Researcher: The target is a bacterial mobilisation domain-containing protein: MDKKNTVTIRLTDEQFGWLRALSRRSKRSQSEVMRSLIEHGTVRERITRENLDIIRKLIGESTNLNQLARRANAYGFYRVADECSTAVQQISQLIKQLKDDR

The starting minibinder is: SKEEPARLFAETGKEAVKELKEVLRGMPPDEASKIAFQILEPYFRVLKAFLKEGVDIDKIVKEMFGDNMSDDLRELLERVLNE

The two are predicted to dock like this:
Amino acid sequence: MDKKNTVTIRLTDEQFGWLRALSRRSKRSQSEVMRSLIEHGTVRERITRENLDIIRKLIGESTNLNQLARRANAYGFYRVADECSTAVQQISQLIKQLKDDR
Amino acid sequence: SKEEPARLFAETGKEAVKELKEVLRGMPPDEASKIAFQILEPYFRVLKAFLKEGVDIDKIVKEMFGDNMSDDLRELLERVLNE
Repeated sequence: MDKKNTVTIRLTDEQFGWLRALSRRSKRSQSEVMRSLIEHGTVRERITRENLDIIRKLIGESTNLNQLARRANAYGFYRVADECSTAVQQISQLIKQLKDDR
Repeated sequence: SKEEPARLFAETGKEAVKELKEVLRGMPPDEASKIAFQILEPYFRVLKAFLKEGVDIDKIVKEMFGDNMSDDLRELLERVLNE
């Protein structure tokens, strides 16, 4: 019961409404709900500006590789075209990974 | 001819390396290397496909990286080419 520290925050109407709903459902005070969330919750890292820039450039590079795949097919470089398509799929997986920040 | 797709790939790869350097500037070196490897490995596999078709890839590599490819990237390229 030694609660010595005070933190003051402002919440949006949506955040406050959710806090009230949690309090009502759990039959706990808002303070008890907030303490439980601090004890058991986590804070996710935000997607960095660097990750967003990488994602944008990878999308552009996928477009370029698809164009190369079409050119390679037209010149009979079928293995090159297949590898370009594989590269596009690998870049899509990397974009997914960067969005999940894993 | 085989030269047109190879030239387009060299241009695409050069732009990818340039953009990668811009984004990775300021990152810790170990983290930057991991991201660089993930982005560049698919390009090295396309390069291998050109090599298997008889295209001289040394000019493409020089255009993409200049004369100073890092030891780590050179090792990755050699690994992909020898698979």

Modeller: All structures and outcomes here are computed, so each verdict reflects a predicted interface and not a measurement.

Researcher: What does I to Y at position 35 do?

Modeller: It is predicted to improve binding greatly. In the binder's second helix, I35 lies against target I54, whereas Y35 reaches target L98. Binder M27 also loses contact with target E50. The larger ring probably covers hydrophobic surface that isoleucine cannot reach. This variant becomes the parent sequence.

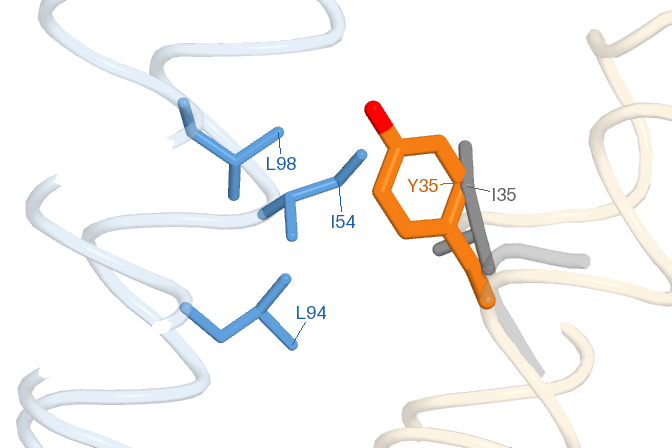
I to Y at position 35 near target I54, L94 and L98, with the old side chain gray, the new one orange and target residues blue. In every panel, a dashed line is a polar contact in that particular model; only those that persist from model to model count as bonds in the text.

Researcher: What about S to G at position 1, F to V at 9 and V to H at 23?

Modeller: The modelled interface deteriorates sharply. Position 1 only grazes target Y75 either way. In the first helix, V9 still meets target L68 with a smaller side chain, while H23 keeps target I54 and K57 and adds D53. Lost hydrophobic bulk at 9 or added polarity at 23 could be responsible.

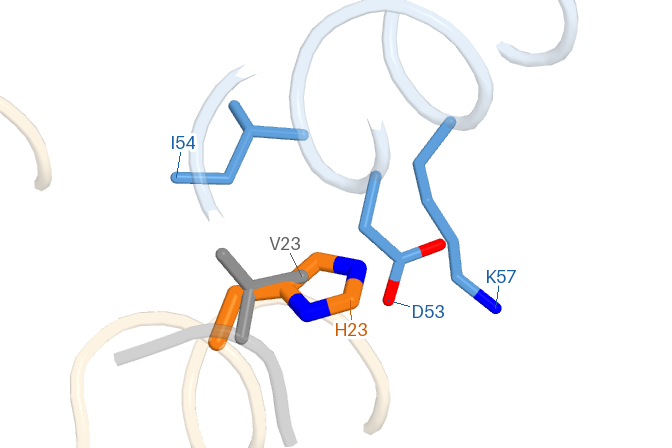
V to H at position 23, with target D53, I54 and K57.

Researcher: And E to R at position 15?

Modeller: That scores below the parent sequence. Binder E15, in the first helix, has no steady target contact, and R15 only brushes target E61 and N64. Such faint contacts don't explain the drop.

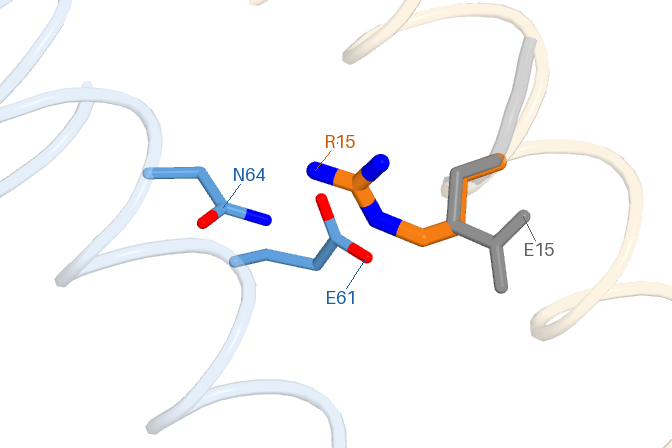
E to R at position 15, with target E61 and N64.

Researcher: Suppose we combine L to F at position 8, Y to H at 43 and V to A at 46?

Modeller: That is expected to be a much weaker binder, and it has no reliable placement on the target. In the parent sequence, L8 touches target L68 and R71, Y43 touches L65, and V46 touches E83 and C84. Contacts on both binder helices are altered, so no single swap can be blamed.

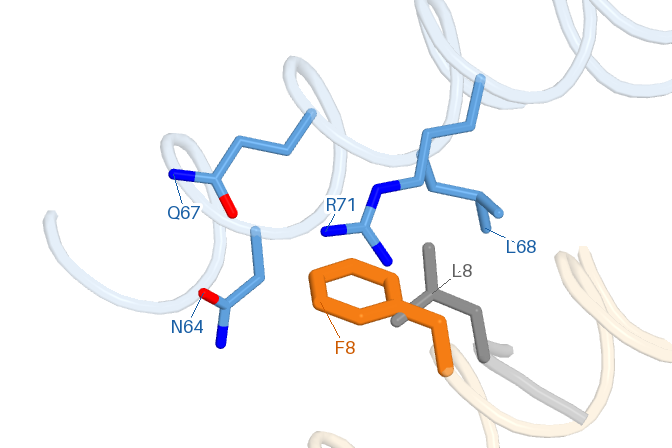
L to F at position 8, with target N64, Q67, L68 and R71.

Researcher: How does T to L at position 12 fare?

Modeller: It scores about level with the parent sequence. The first helix's light touch on target N64 becomes a fuller contact, but leucine may gain little against a polar amide. We keep T12.

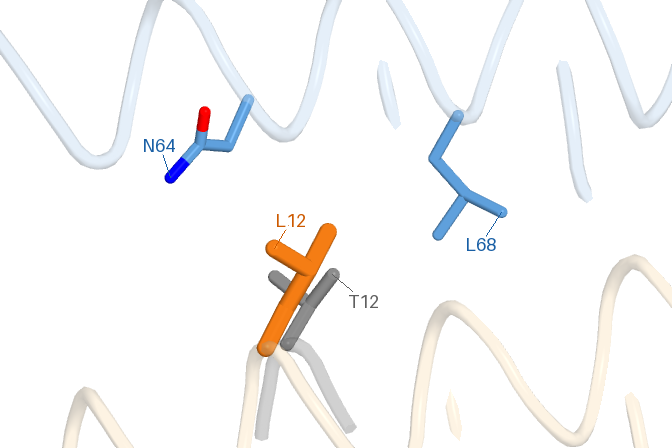
T to L at position 12, with target N64 and L68.

Researcher: What happens with L to Q at position 8?

Modeller: The swap is predicted to impair binding. Binder Q8 retains leucine's contacts with target L68 and R71 and adds a hydrogen bond to R71. That bond apparently doesn't repay the cost of putting a polar group beside L68.

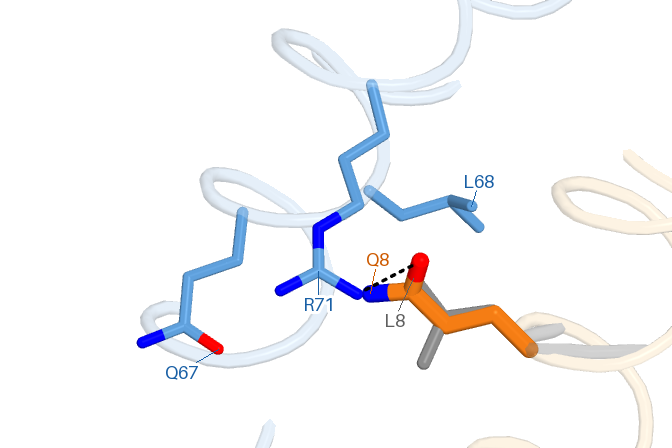
L to Q at position 8, with target Q67, L68 and R71 and the old binder laid onto the new pose.

Researcher: Take L to A at position 8, E to Y at 19 and Y to I at 43.

Modeller: This variant scores far below the parent sequence, and its binding position is uncertain. It shrinks the side chains facing target L68 and L65, and replaces the first-helix acid beside target K57 and E61. Lost packing is a plausible cause, though the swaps can't be separated.

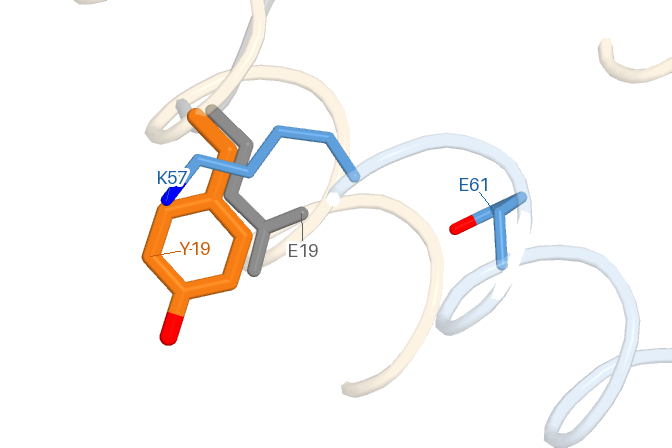
E to Y at position 19, with target K57 and E61.

Researcher: What about K to F at position 2, E to D at 19 and F to Y at 50?

Modeller: The modelled interface improves. Binder K2, in the opening loop, touches target F77, while F2 has no steady partner. The shorter D19 forms a salt bridge with target K57 and escapes the like charge of target E61. In the second helix, Y50 keeps target F77 and V80, and binder E53 gains contact with F77. Better charge pairing may help, but no swap is isolated. All three enter the parent sequence.

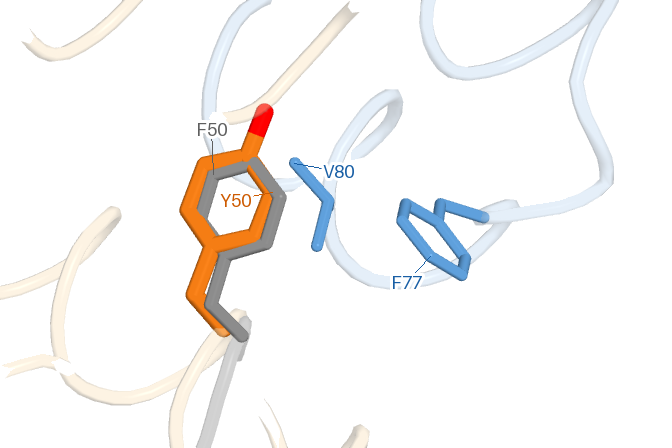
F to Y at position 50, with target F77 and V80.

Researcher: And Q to M at position 38?

Modeller: A much weaker binder is expected. Both side chains rest against target L94 from the second helix. Methionine would seem to suit a leucine partner, and the contacts don't explain the loss.

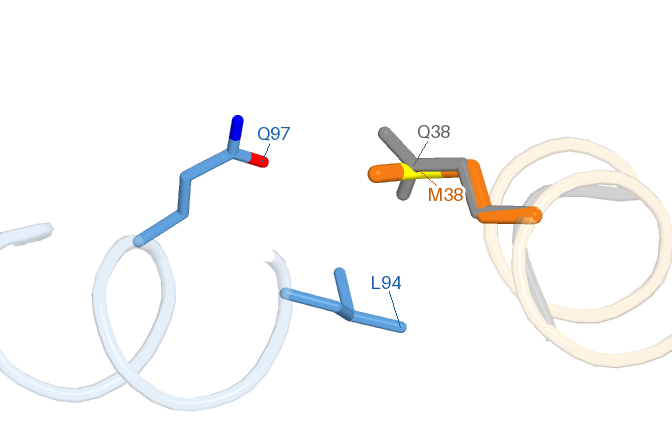
Q to M at position 38, with target L94 and Q97.

Researcher: How about D to P at position 19, Y to E at 43 and Y to F at 50?

Modeller: Together they are predicted to impair binding severely, leaving no dependable arrangement of the complex. Proline removes the acid paired with target K57 and tends to disrupt helices. Binder Y43 touches target L65 and hydrogen-bonds to E61, which a glutamate could repel. Position 50, facing target F77 and V80, loses only a hydroxyl, and its share is unknown.

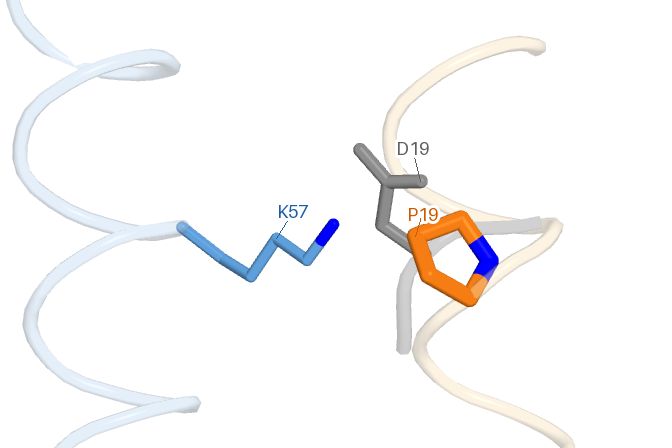
D to P at position 19, with target K57 and the variant laid onto the earlier design's pose.

Researcher: What comes of E to L at position 3, T to Y at 12 and A to N at 16?

Modeller: The variant scores below the parent sequence. Binder L3 gains loop contacts with target Y75 and F77. Position 12 trades target L68 for N64 and a hydrogen bond to Q67, while position 16 stays against target E61. The larger first-helix residues may fit less well, despite the added contacts.

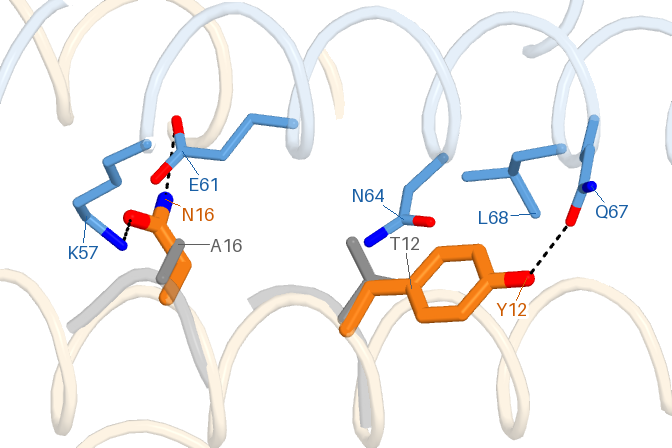
T to Y at position 12 and A to N at 16, with target K57, E61, N64, Q67 and L68.

Researcher: What does E to R at position 15 do in this parent sequence?

Modeller: Predicted binding is essentially unchanged. Neither side chain holds a steady target contact. Arginine brings no benefit in either background, so E15 stays.

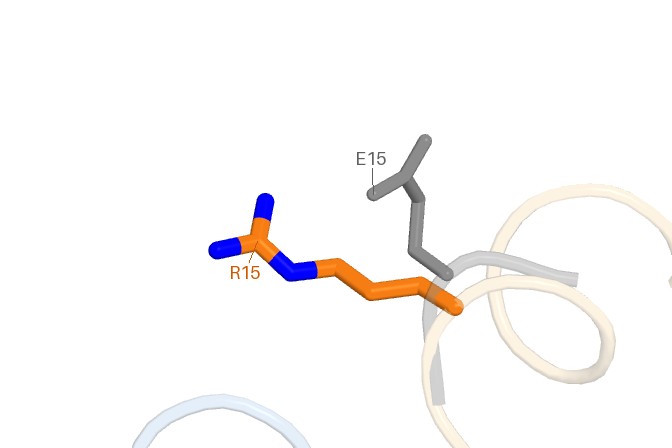
E to R at position 15, with no target residue close enough to be drawn.

Researcher: Consider R to A at position 45, A to E at 49 and E to D at 53.

Modeller: The modelled interface deteriorates badly, and the binder can't be placed with confidence. In the parent sequence, these second-helix residues touch target E83, V80 and F77, respectively. Removing a positive charge and adding an acid near target E83 could cause repulsion, though any of the swaps may contribute.

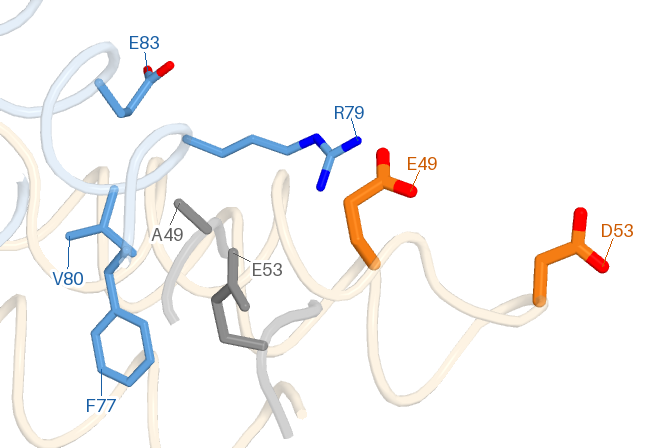
E to D at position 53 and A to E at 49, with target F77, R79, V80 and E83 and the variant laid onto the earlier design's pose.

Researcher: And E to R at position 4?

Modeller: It is expected to be a weaker binder. Binder E4, early in the first helix, forms a salt bridge with target R71. R4 loses it and merely skims target Y75, which suggests the negative charge matters.

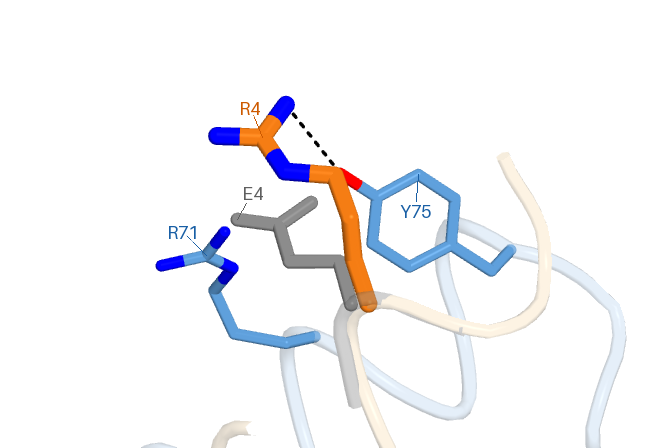
E to R at position 4, with target R71 and Y75.

Researcher: What about Y to F at position 50 on its own?

Modeller: That is predicted to improve binding, and it joins the parent sequence. Both rings contact target F77 and V80, and binder V55 now touches F77 too. This hydrophobic patch seems to prefer a ring without a hydroxyl. By inference, the earlier gain came from position 2 or 19, and the collapse involving F50 from the swaps at 19 or 43.

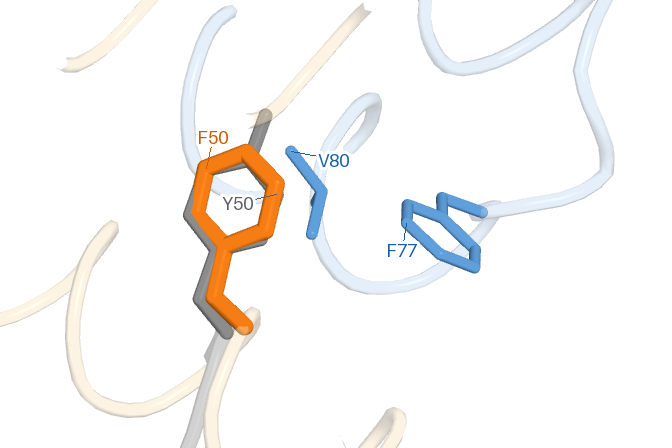
Y to F at position 50, with target F77 and V80.

Researcher: How does F to L at position 9 compare?

Modeller: It scores far below the parent sequence, with no trustworthy bound position. Binder F9 sits against target L68. Hydrophobicity alone seems insufficient, and the ring's size or shape may be needed, consistent with the variant containing V9.

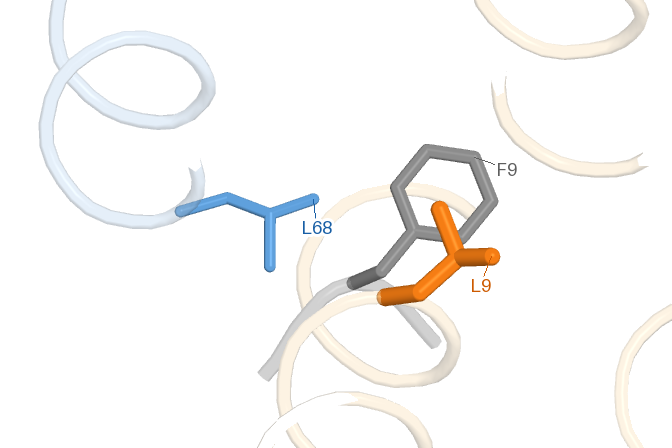
F to L at position 9, with target L68.

Researcher: And E to M at position 53?

Modeller: Binding is predicted to be heavily impaired, and the docking becomes uncertain. Binder E53 lies against target F77 and hydrogen-bonds to the backbone of target R79. Methionine is a poor hydrogen-bond acceptor, so it probably loses that anchor.

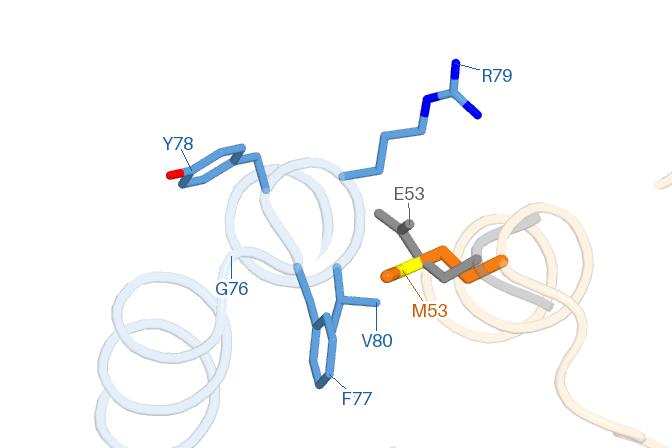
E to M at position 53, with target G76, F77, Y78, R79 and V80.

Researcher: Which design comes out best overall?

Modeller: The one carrying K to F at position 2, E to D at 19 and I to Y at 35, with F50 restored. It scores far above the start, with a confidently predicted interface: SFEEPARLFAETGKEAVKDLKEVLRGMPPDEASKYAFQILEPYFRVLKAFLKEGVDIDKIVKEMFGDNMSDDLRELLERVLNE

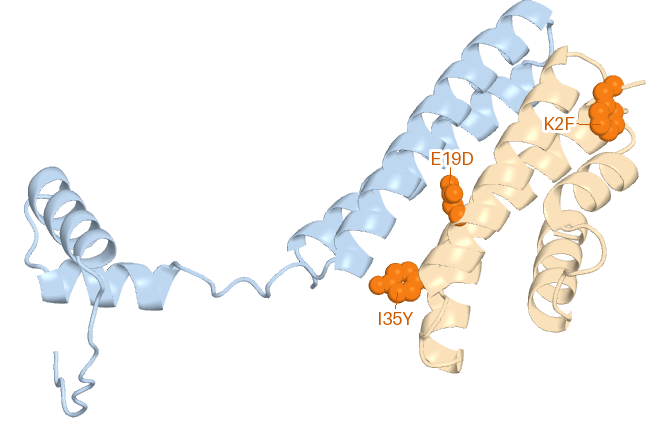
The final complex, with the target pale blue, the binder pale orange and side chains that differ from the start as orange spheres.

Researcher: So what does this target want from a binder?

Modeller: The predictions favor hydrophobic coverage from both helices: L8 and F9 against target L68, Y35 against L98, and F50 against F77 and V80. Binder Y43, against target E61 and L65, and the small V46 and A49 also line the interface, though they change only in combined swaps.

The favored polar residues are binder E4 for target R71, E53 for the backbone of target R79, and Q38 beside target L94. Binder acids at 19 and 22 face target K57, although in the final model E22 holds the salt bridge and D19 sits near the like charge of target E61.

The predictions argue against making position 8 polar, shrinking 9, reversing the charge at 4, adding a hydroxyl at 50, or putting methionine at 38 or 53. Extra contacts at 12 and 15 bring no predicted gain.